Recognition of a GNAT family acetyltransferase by a minibinder

The surface covered by the binder lay on a GNAT family N-acetyltransferase from Pseudomonadota. It took in a β-strand, the nearby amino terminus and the face of a neighbouring helix, and it mixed hydrophobic side chains with polar and charged ones. The binder was a miniprotein of 67 residues. All structures and binding effects described here were computed, and none was measured.

Target sequence: MQERDIPAVLSIQQEAYSPQLQEDEAVIRARLAACPQLAWVAEDAEGVCAYLFAYHSRVGKVTPLDGEFQRHEQADCLYLHDLAVAPRAGGRGIGPALVRKKLEQARAHRLRYSALVSVQDSEAFWSRLGYAAHTQLDQPQVSNLASYRIPAVYMVQALH

Starting binder sequence: SDNDPYRVYATRGRDSAVVRVVFRPPGVEITIRIRILIPPSMTEEEFRRHIERIARELFGGIYIPEN

The two are predicted to dock like this:
């Protein structure tokens, strides 16, 4: 992902998420600036059709909506913060392909886990990719999960 | 993981490079585009070896040098 992609990222976000889940341009720019190597776009013949924001975290850490990516010296987890596919490109396996490739990268970096927050009834999608609900969260992380203000599930996959 | 190598391209800038990873899920061609940080002092040989390592180790692909 590059700064020139941000208009397309914002457009995909608007199409893929309800307004209360949408993050402002300033937040999206900060995500790219913090972890440029972990922010991906996918392109087809018509341009940018998907994006993925991730960072290296610790298992059990929940990033709140609009929250900054916190650096961890002993990171053990690939945290997938945001995956969206433009509706025009939906149903072609692009989302799963990005996730599987990102998980290969995480294994190559010797990360032990991957984690995310499932929203908008996406649990079945993530379960098919090997994630399972993880309810053992300390109180600050329960509060971070509640920042989504909708039904949300913290999900984890062991990479080994 | 798949045995088919992904094609990897890179465009070098001053302090970064744009890496493009091309793969073909059924019925479509997709390019993953990533920006990586590169020291400005990195030689062309060091850069080539770095991208070759990224292509092979992180993406399961083959680096295709530009003309």

In the starting model, the binder's third strand paired with the target through backbone hydrogen bonds, from Thr31 to target Glu43 and from Arg33 to target Met1 and Val41. The binder's helix reached toward target Lys101 and His109. Each mutant was made from the best design so far, called the parent, and compared with it.

Mutant 1. L58D replaced a leucine of the binder's helix that had rested against target His109. The predicted outlook for binding was positive, and the mutant became the parent. Asp58 lay against target Gln105 and His109 and hydrogen-bonded to both, suggesting that this polar patch suited a carboxylate better than a hydrocarbon. Elsewhere, binder Leu37 met target Pro36, while binder Phe59 lost its packing against target Lys101.

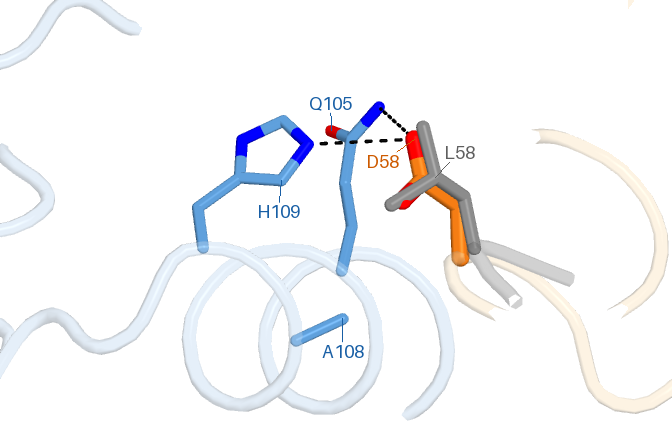
L58D is shown with the old side chain in gray, the new one in orange, and target Gln105, Ala108 and His109 in blue. Only one of the repeated predictions is pictured each time, with dashes for its possible hydrogen bonds; the text follows the consensus of the predictions, so the two can differ.

Mutant 2. D58Y put an aromatic ring in place of the aspartate bonded to target Gln105 and His109. Following this change, the complex showed impaired binding in the prediction, and Asp58 was retained. Tyr58 leaned on target Ala108 and His109 but made neither hydrogen bond, and binder Leu37 left target Pro36. Bulk was apparently a poor substitute for polar pairing.

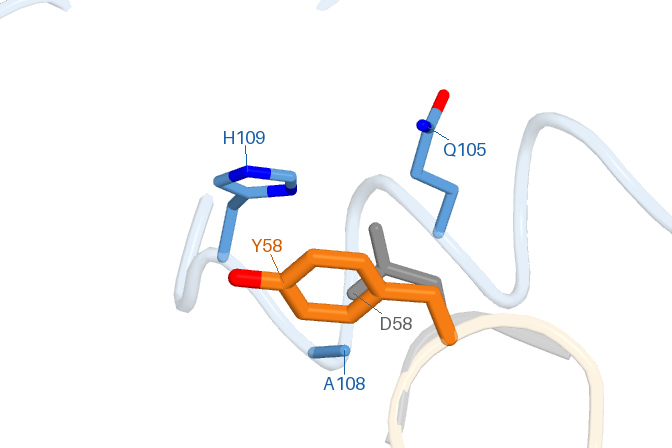
D58Y is shown beside target Gln105, Ala108 and His109.

Mutant 3. I32M altered a third-strand residue nestled among target Trp40, Leu98 and Lys101. In its presence, modelled binding appeared diminished, and the parent stood. Met32 kept Trp40 and Leu98 as partners but lost Lys101, although binder Ile30 gained a contact with target Ala42. The β-branched isoleucine probably fitted the site, and supported the strand, better than flexible methionine.

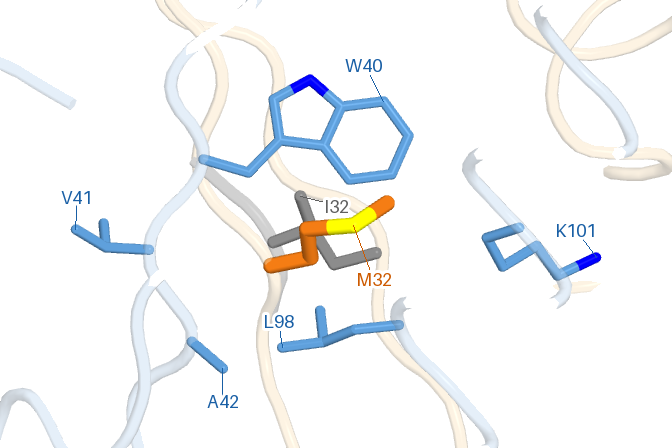
I32M is shown among target Trp40, Val41, Ala42, Leu98 and Lys101.

Mutant 4. V18T introduced a hydroxyl into the binder's second strand, where valine had touched target Gln2. In terms of predicted binding, it was neither a gain nor a loss, and it was not carried forward. Thr18 hydrogen-bonded to target Gln2, but binder Arg33 gave up its own bond to that residue, and binder Ile36 and Leu37 lost contact with target Gln37 and Pro36, respectively. These effects may have cancelled.

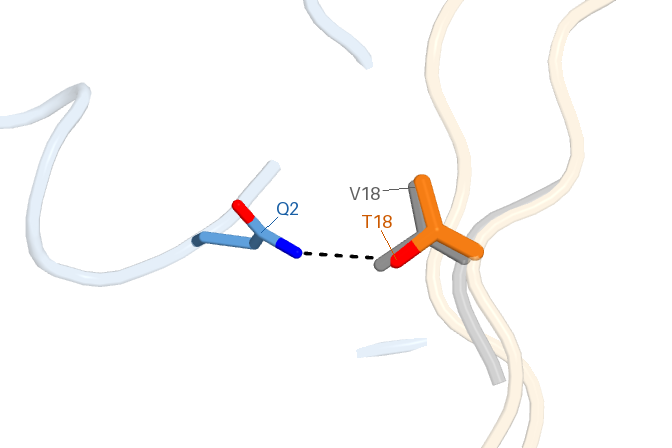
V18T is shown next to target Gln2.

Mutant 5. R35V replaced a third-strand arginine whose backbone had bonded to that of target Gln37. The change pushed predicted binding upward and was kept. Val35 itself only grazed the target, but the contacts around it shifted. Binder Leu37 moved from target Pro36 to Gln37, gaining a backbone hydrogen bond, while binder Ile34 and Ile36 lost touch with that glutamine. Valine favors strands, and the benefit may have come from the way this end of the strand settled.

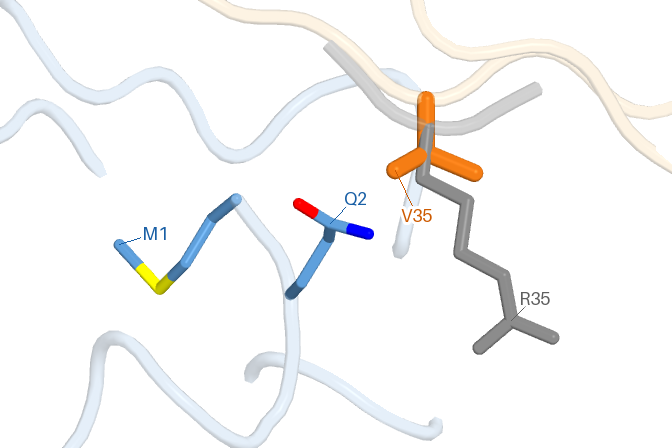
R35V is shown with target Met1 and Gln2.

Mutant 6. I32R placed a charge where the binder's isoleucine had met target Trp40, Leu98 and Lys101. This mutant was expected to bind far less tightly than the parent and was set aside. It could not be placed reliably on the target, so no new contacts could be read. The likely difficulty was the cost of burying a long, positive side chain among hydrophobic groups and beside a lysine.

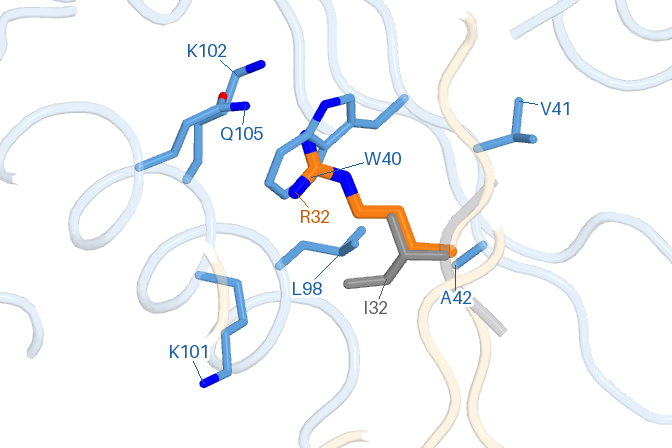
I32R is laid onto the parent's pose, near target Trp40, Leu98, Lys101 and Lys102.

Mutant 7. F59K removed a ring from the binder's helix at a residue that had contacted target Trp40 and Lys101 and made a backbone hydrogen bond to the latter. The computed outlook for binding was negative, and Phe59 stayed. Lys59 found no lasting partner, and binder Asp58 lost its hydrogen bond to target His109. Lysine presumably could not replace the ring against the tryptophan, and it may have been repelled by target Lys101.

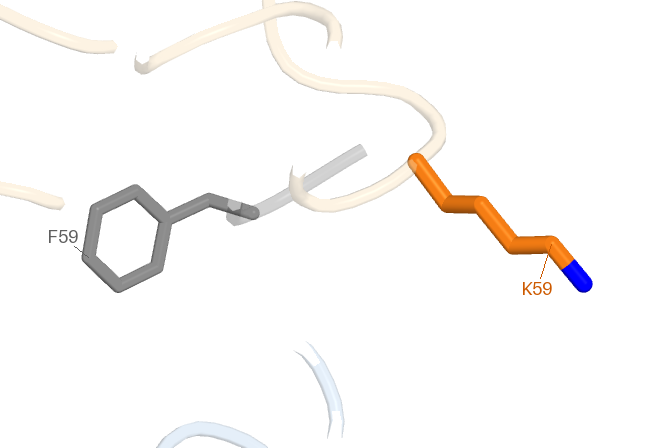
F59K is shown with the parent laid onto the new pose and no target residue near enough to draw.

Mutant 8. I34Y enlarged a third-strand side chain that had lain against target Trp40. Following the change, the complex showed improved binding in the model, and the mutant became the parent. Tyr34 had the same partner, and binder Val18 regained contact with target Gln2. A broad aromatic face may have covered the tryptophan better, though the contacts alone did not explain the gain.

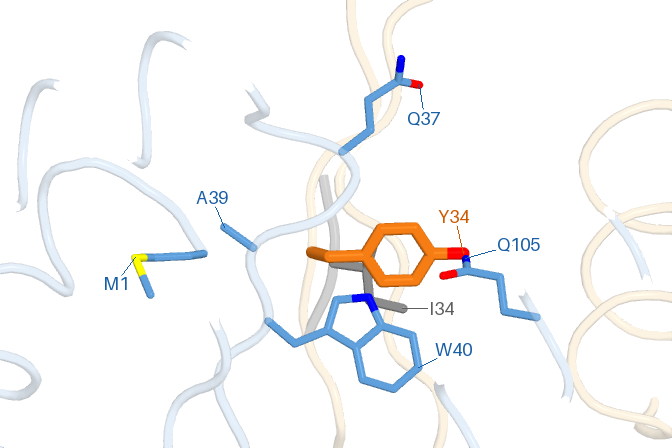
I34Y is shown with target Met1, Gln37, Ala39, Trp40 and Gln105.

Mutant 9. D58E lengthened the binder's acidic side chain that bonded to target Gln105 and His109. With glutamate present, predicted binding appeared unaffected, and the parent kept Asp58. Glu58 preserved both hydrogen bonds and added packing against target Ala108 and His109. The carboxylate seemed to matter more than the length of the chain carrying it.

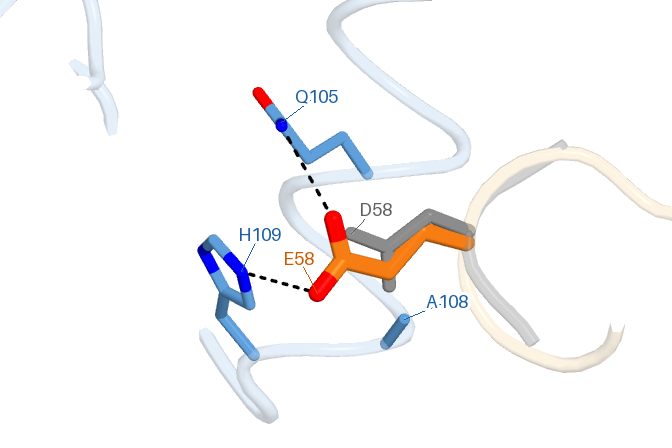
D58E is shown beside target Gln105, Ala108 and His109.

Mutant 10. E57A trimmed a glutamate of the binder's helix that had only brushed target Ala108. In terms of computed binding, it was level with the parent and was not adopted. Ala57 was just as marginal to the interface, so the glutamate had probably contributed little.

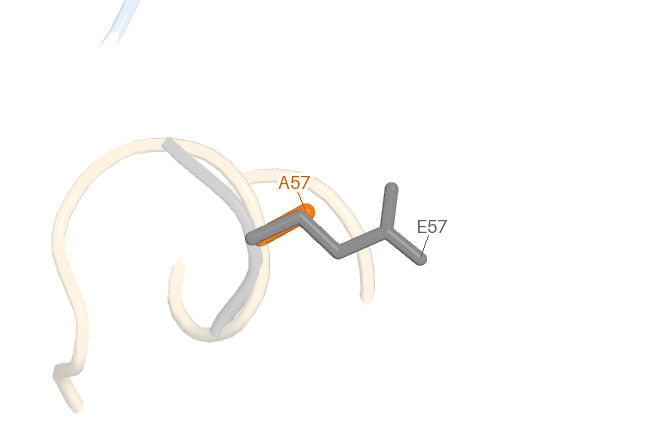
E57A is shown with no target residue close enough to draw.

Mutant 11. R33Y changed the middle of the binder's third strand. Besides its backbone pairing, Arg33 had made salt bridges with target Asp5 and Glu43, bonded to Gln2 and rested on Val41, close to the like charge of target Arg4. The change pushed predicted binding downward and was dropped. Tyr33 kept the backbone pairing, lay against target Asp5, Val41 and Glu43, and hydrogen-bonded to Asp5, but the salt bridges were gone. Binder Tyr34 now touched target Gln37, while binder Leu37 lost both its packing and its hydrogen bond there. Accommodating the ring may have disturbed the far end of the strand.

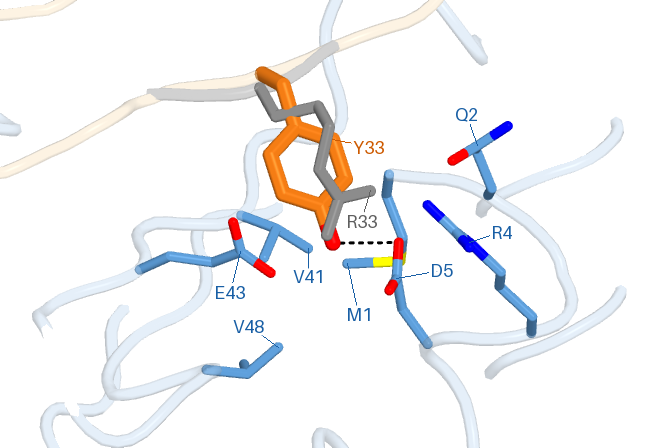
R33Y is shown with neighbours including target Gln2, Arg4, Asp5, Val41 and Glu43.

Mutant 12. E29K/R33H reversed a third-strand charge on the fringe of target Glu43 and Asp44, and replaced the arginine that bridged target Asp5 and Glu43. The mutant was expected to bind less tightly than the parent, and neither change was kept. Lys29 remained peripheral. His33 held the backbone pairing and made hydrogen bonds in place of the salt bridges. At target Gln37, binder Tyr34 and Val35 gained contacts as Leu37 let go, and binder Ile32 lost target Lys101. The shift resembled that seen with tyrosine, but the decline could not be assigned to either change alone.

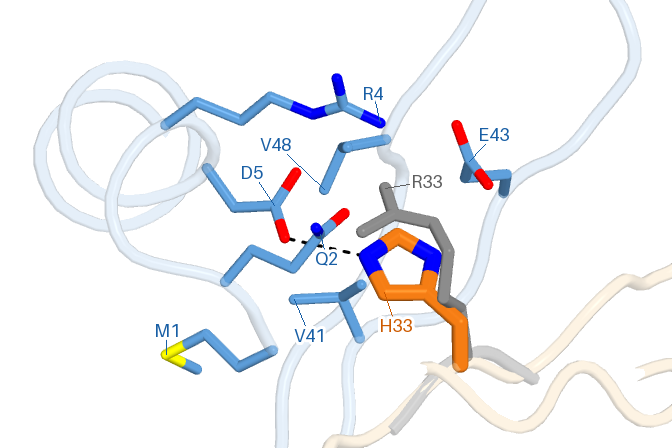
R33H is shown with neighbours including target Met1, Asp5, Val41 and Glu43.

Mutant 13. E57D shortened the binder's helical glutamate at the edge of target Ala108. The predicted outlook for binding was neutral, and the parent was unchanged. Asp57 scarcely reached the target, which suggested, as alanine had, that little depended on this side chain.

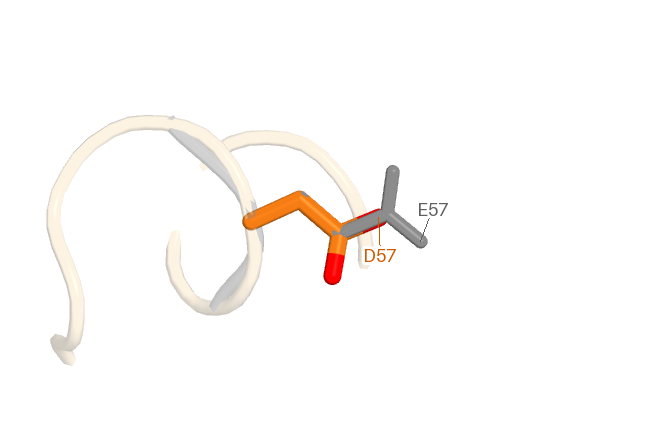
E57D is shown without target residues, none being close enough to draw.

Mutant 14. Y6Q/R33P replaced both a binder loop tyrosine lying on target Lys101 and the arginine whose backbone paired with target Met1 and Val41. Following these changes, predicted binding was severely impaired, and both were discarded. No dependable arrangement of the complex emerged. Proline lacks the amide hydrogen needed for strand pairing, which made it a plausible cause, although its effect was not separated from that of Y6Q.

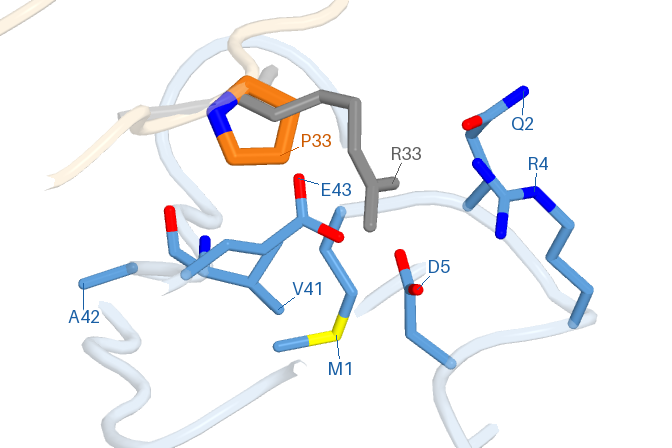
R33P is laid onto the parent's pose, near target Met1, Asp5, Val41 and Glu43.

Mutant 15. S1N changed the binder's first residue, which had no persistent contact with the target. In its presence, modelled binding appeared unaffected, and Ser1 stayed. Asn1 likewise found no partner, as might be expected of a chain end outside the interface.

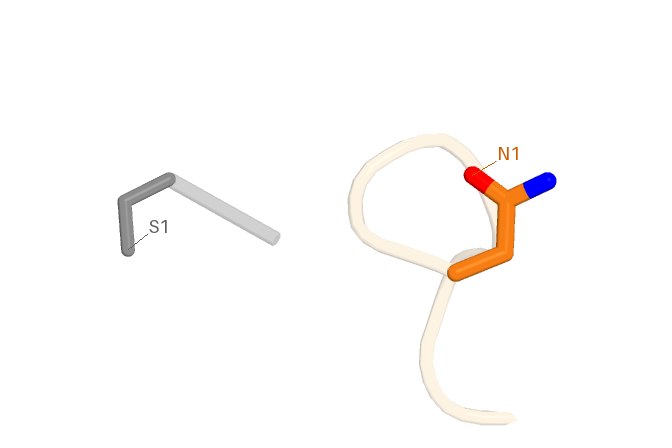
S1N is shown with the parent laid onto the new pose and no target residue near enough to draw.

Mutant 16. R33V put a small, β-branched side chain in place of the binder arginine that engaged target Gln2, Asp5 and Glu43. For predicted binding, it was neither an advance nor a setback, and Arg33 was retained. Val33 kept the backbone pairing and sat against target Val41 and Glu43. Binder Ile30 lost target Asp44, and binder Arg20 came near the like charge of target Arg4. Binder Leu37 lost its hydrogen bond to target Gln37 but kept the packing that the tyrosine and histidine mutants had lost. The salt bridges thus seemed dispensable, perhaps because valine compensated by favoring the strand.

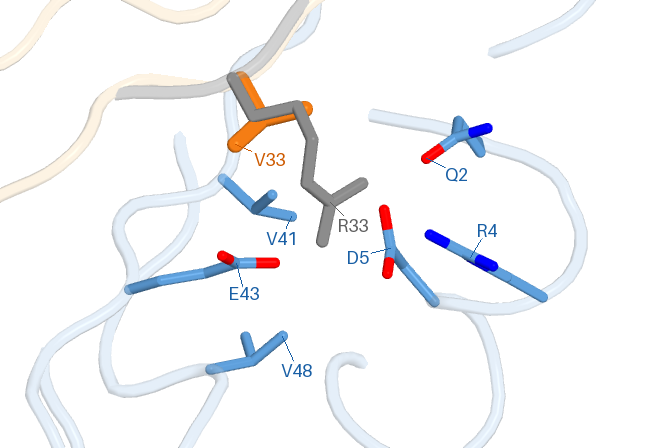
R33V is shown with neighbours including target Arg4, Asp5, Val41 and Glu43.

Mutant 17. Y6E/P25V replaced the loop tyrosine resting on target Lys101 and a second-strand proline that had no stable target contact. Together the changes pushed predicted binding upward, and both were kept. Glu6 still lay against target Lys101 and now formed a salt bridge with it, while Val25 skimmed target Arg92, Gly93, Ile94 and Ala97. Binder Phe23 also reached target Lys101, and binder Val18 lost target Gln2. Charge pairing, a more regular strand without proline, or both could have accounted for the gain.

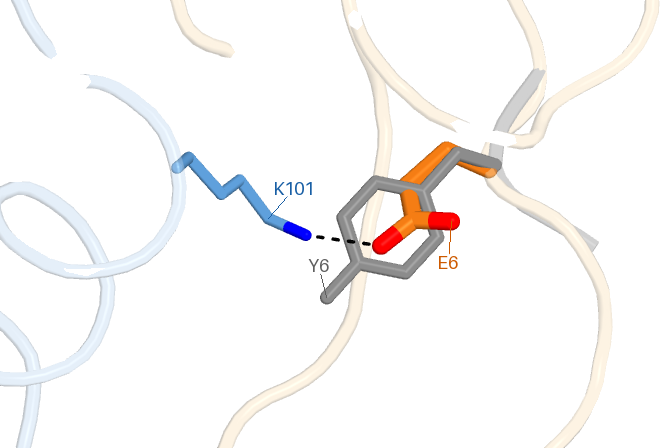
Y6E is shown beside target Lys101.

The best design overall was mutant 17, which carried Y6E/P25V/I34Y/R35V/L58D. It was predicted to bind far better than the starting design, and its interface was modelled with confidence.

Final binder sequence: SDNDPERVYATRGRDSAVVRVVFRVPGVEITIRYVILIPPSMTEEEFRRHIERIAREDFGGIYIPEN

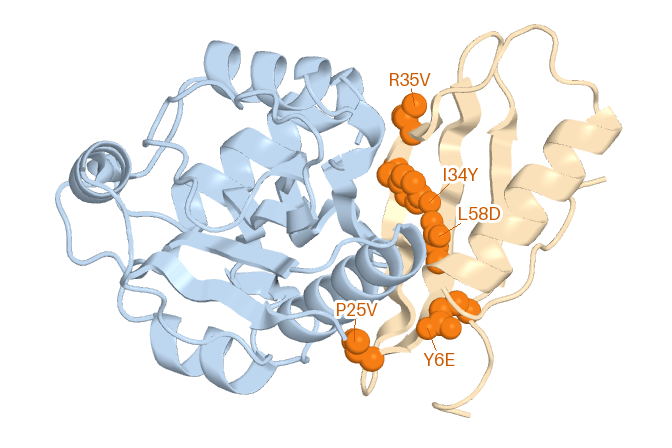
The final complex is shown with the target in pale blue, the binder in pale orange, and the side chains that differ from the start as orange spheres.

For this target, the predictions favored a binder strand paired through the backbone at positions 31 and 33 with target Glu43, Val41 and Met1, backed by hydrophobic side chains. Isoleucine was the best residue tried at binder position 32, against target Trp40, Leu98 and Lys101, and aromatic rings were preferred at 34 and 59, against Trp40. Binder Phe23 and Ile30 extended this cover to target Ala97 and Ile94 but were never varied. Position 33 accepted arginine or valine, and valine was preferred to arginine at 35 despite hardly touching the target.

Around that core, the models favored a carboxylate of either length at binder position 58, facing target Gln105 and His109. They also favored glutamate at 6, facing target Lys101, in combination with valine at 25. Binder positions 1, 18 and 57 were indifferent to the changes tried. The predictions argued against methionine and especially arginine at 32, lysine at 59, leucine or tyrosine at 58, and tyrosine at 33. Histidine and particularly proline at 33 also looked best avoided, although each was seen only alongside a second change.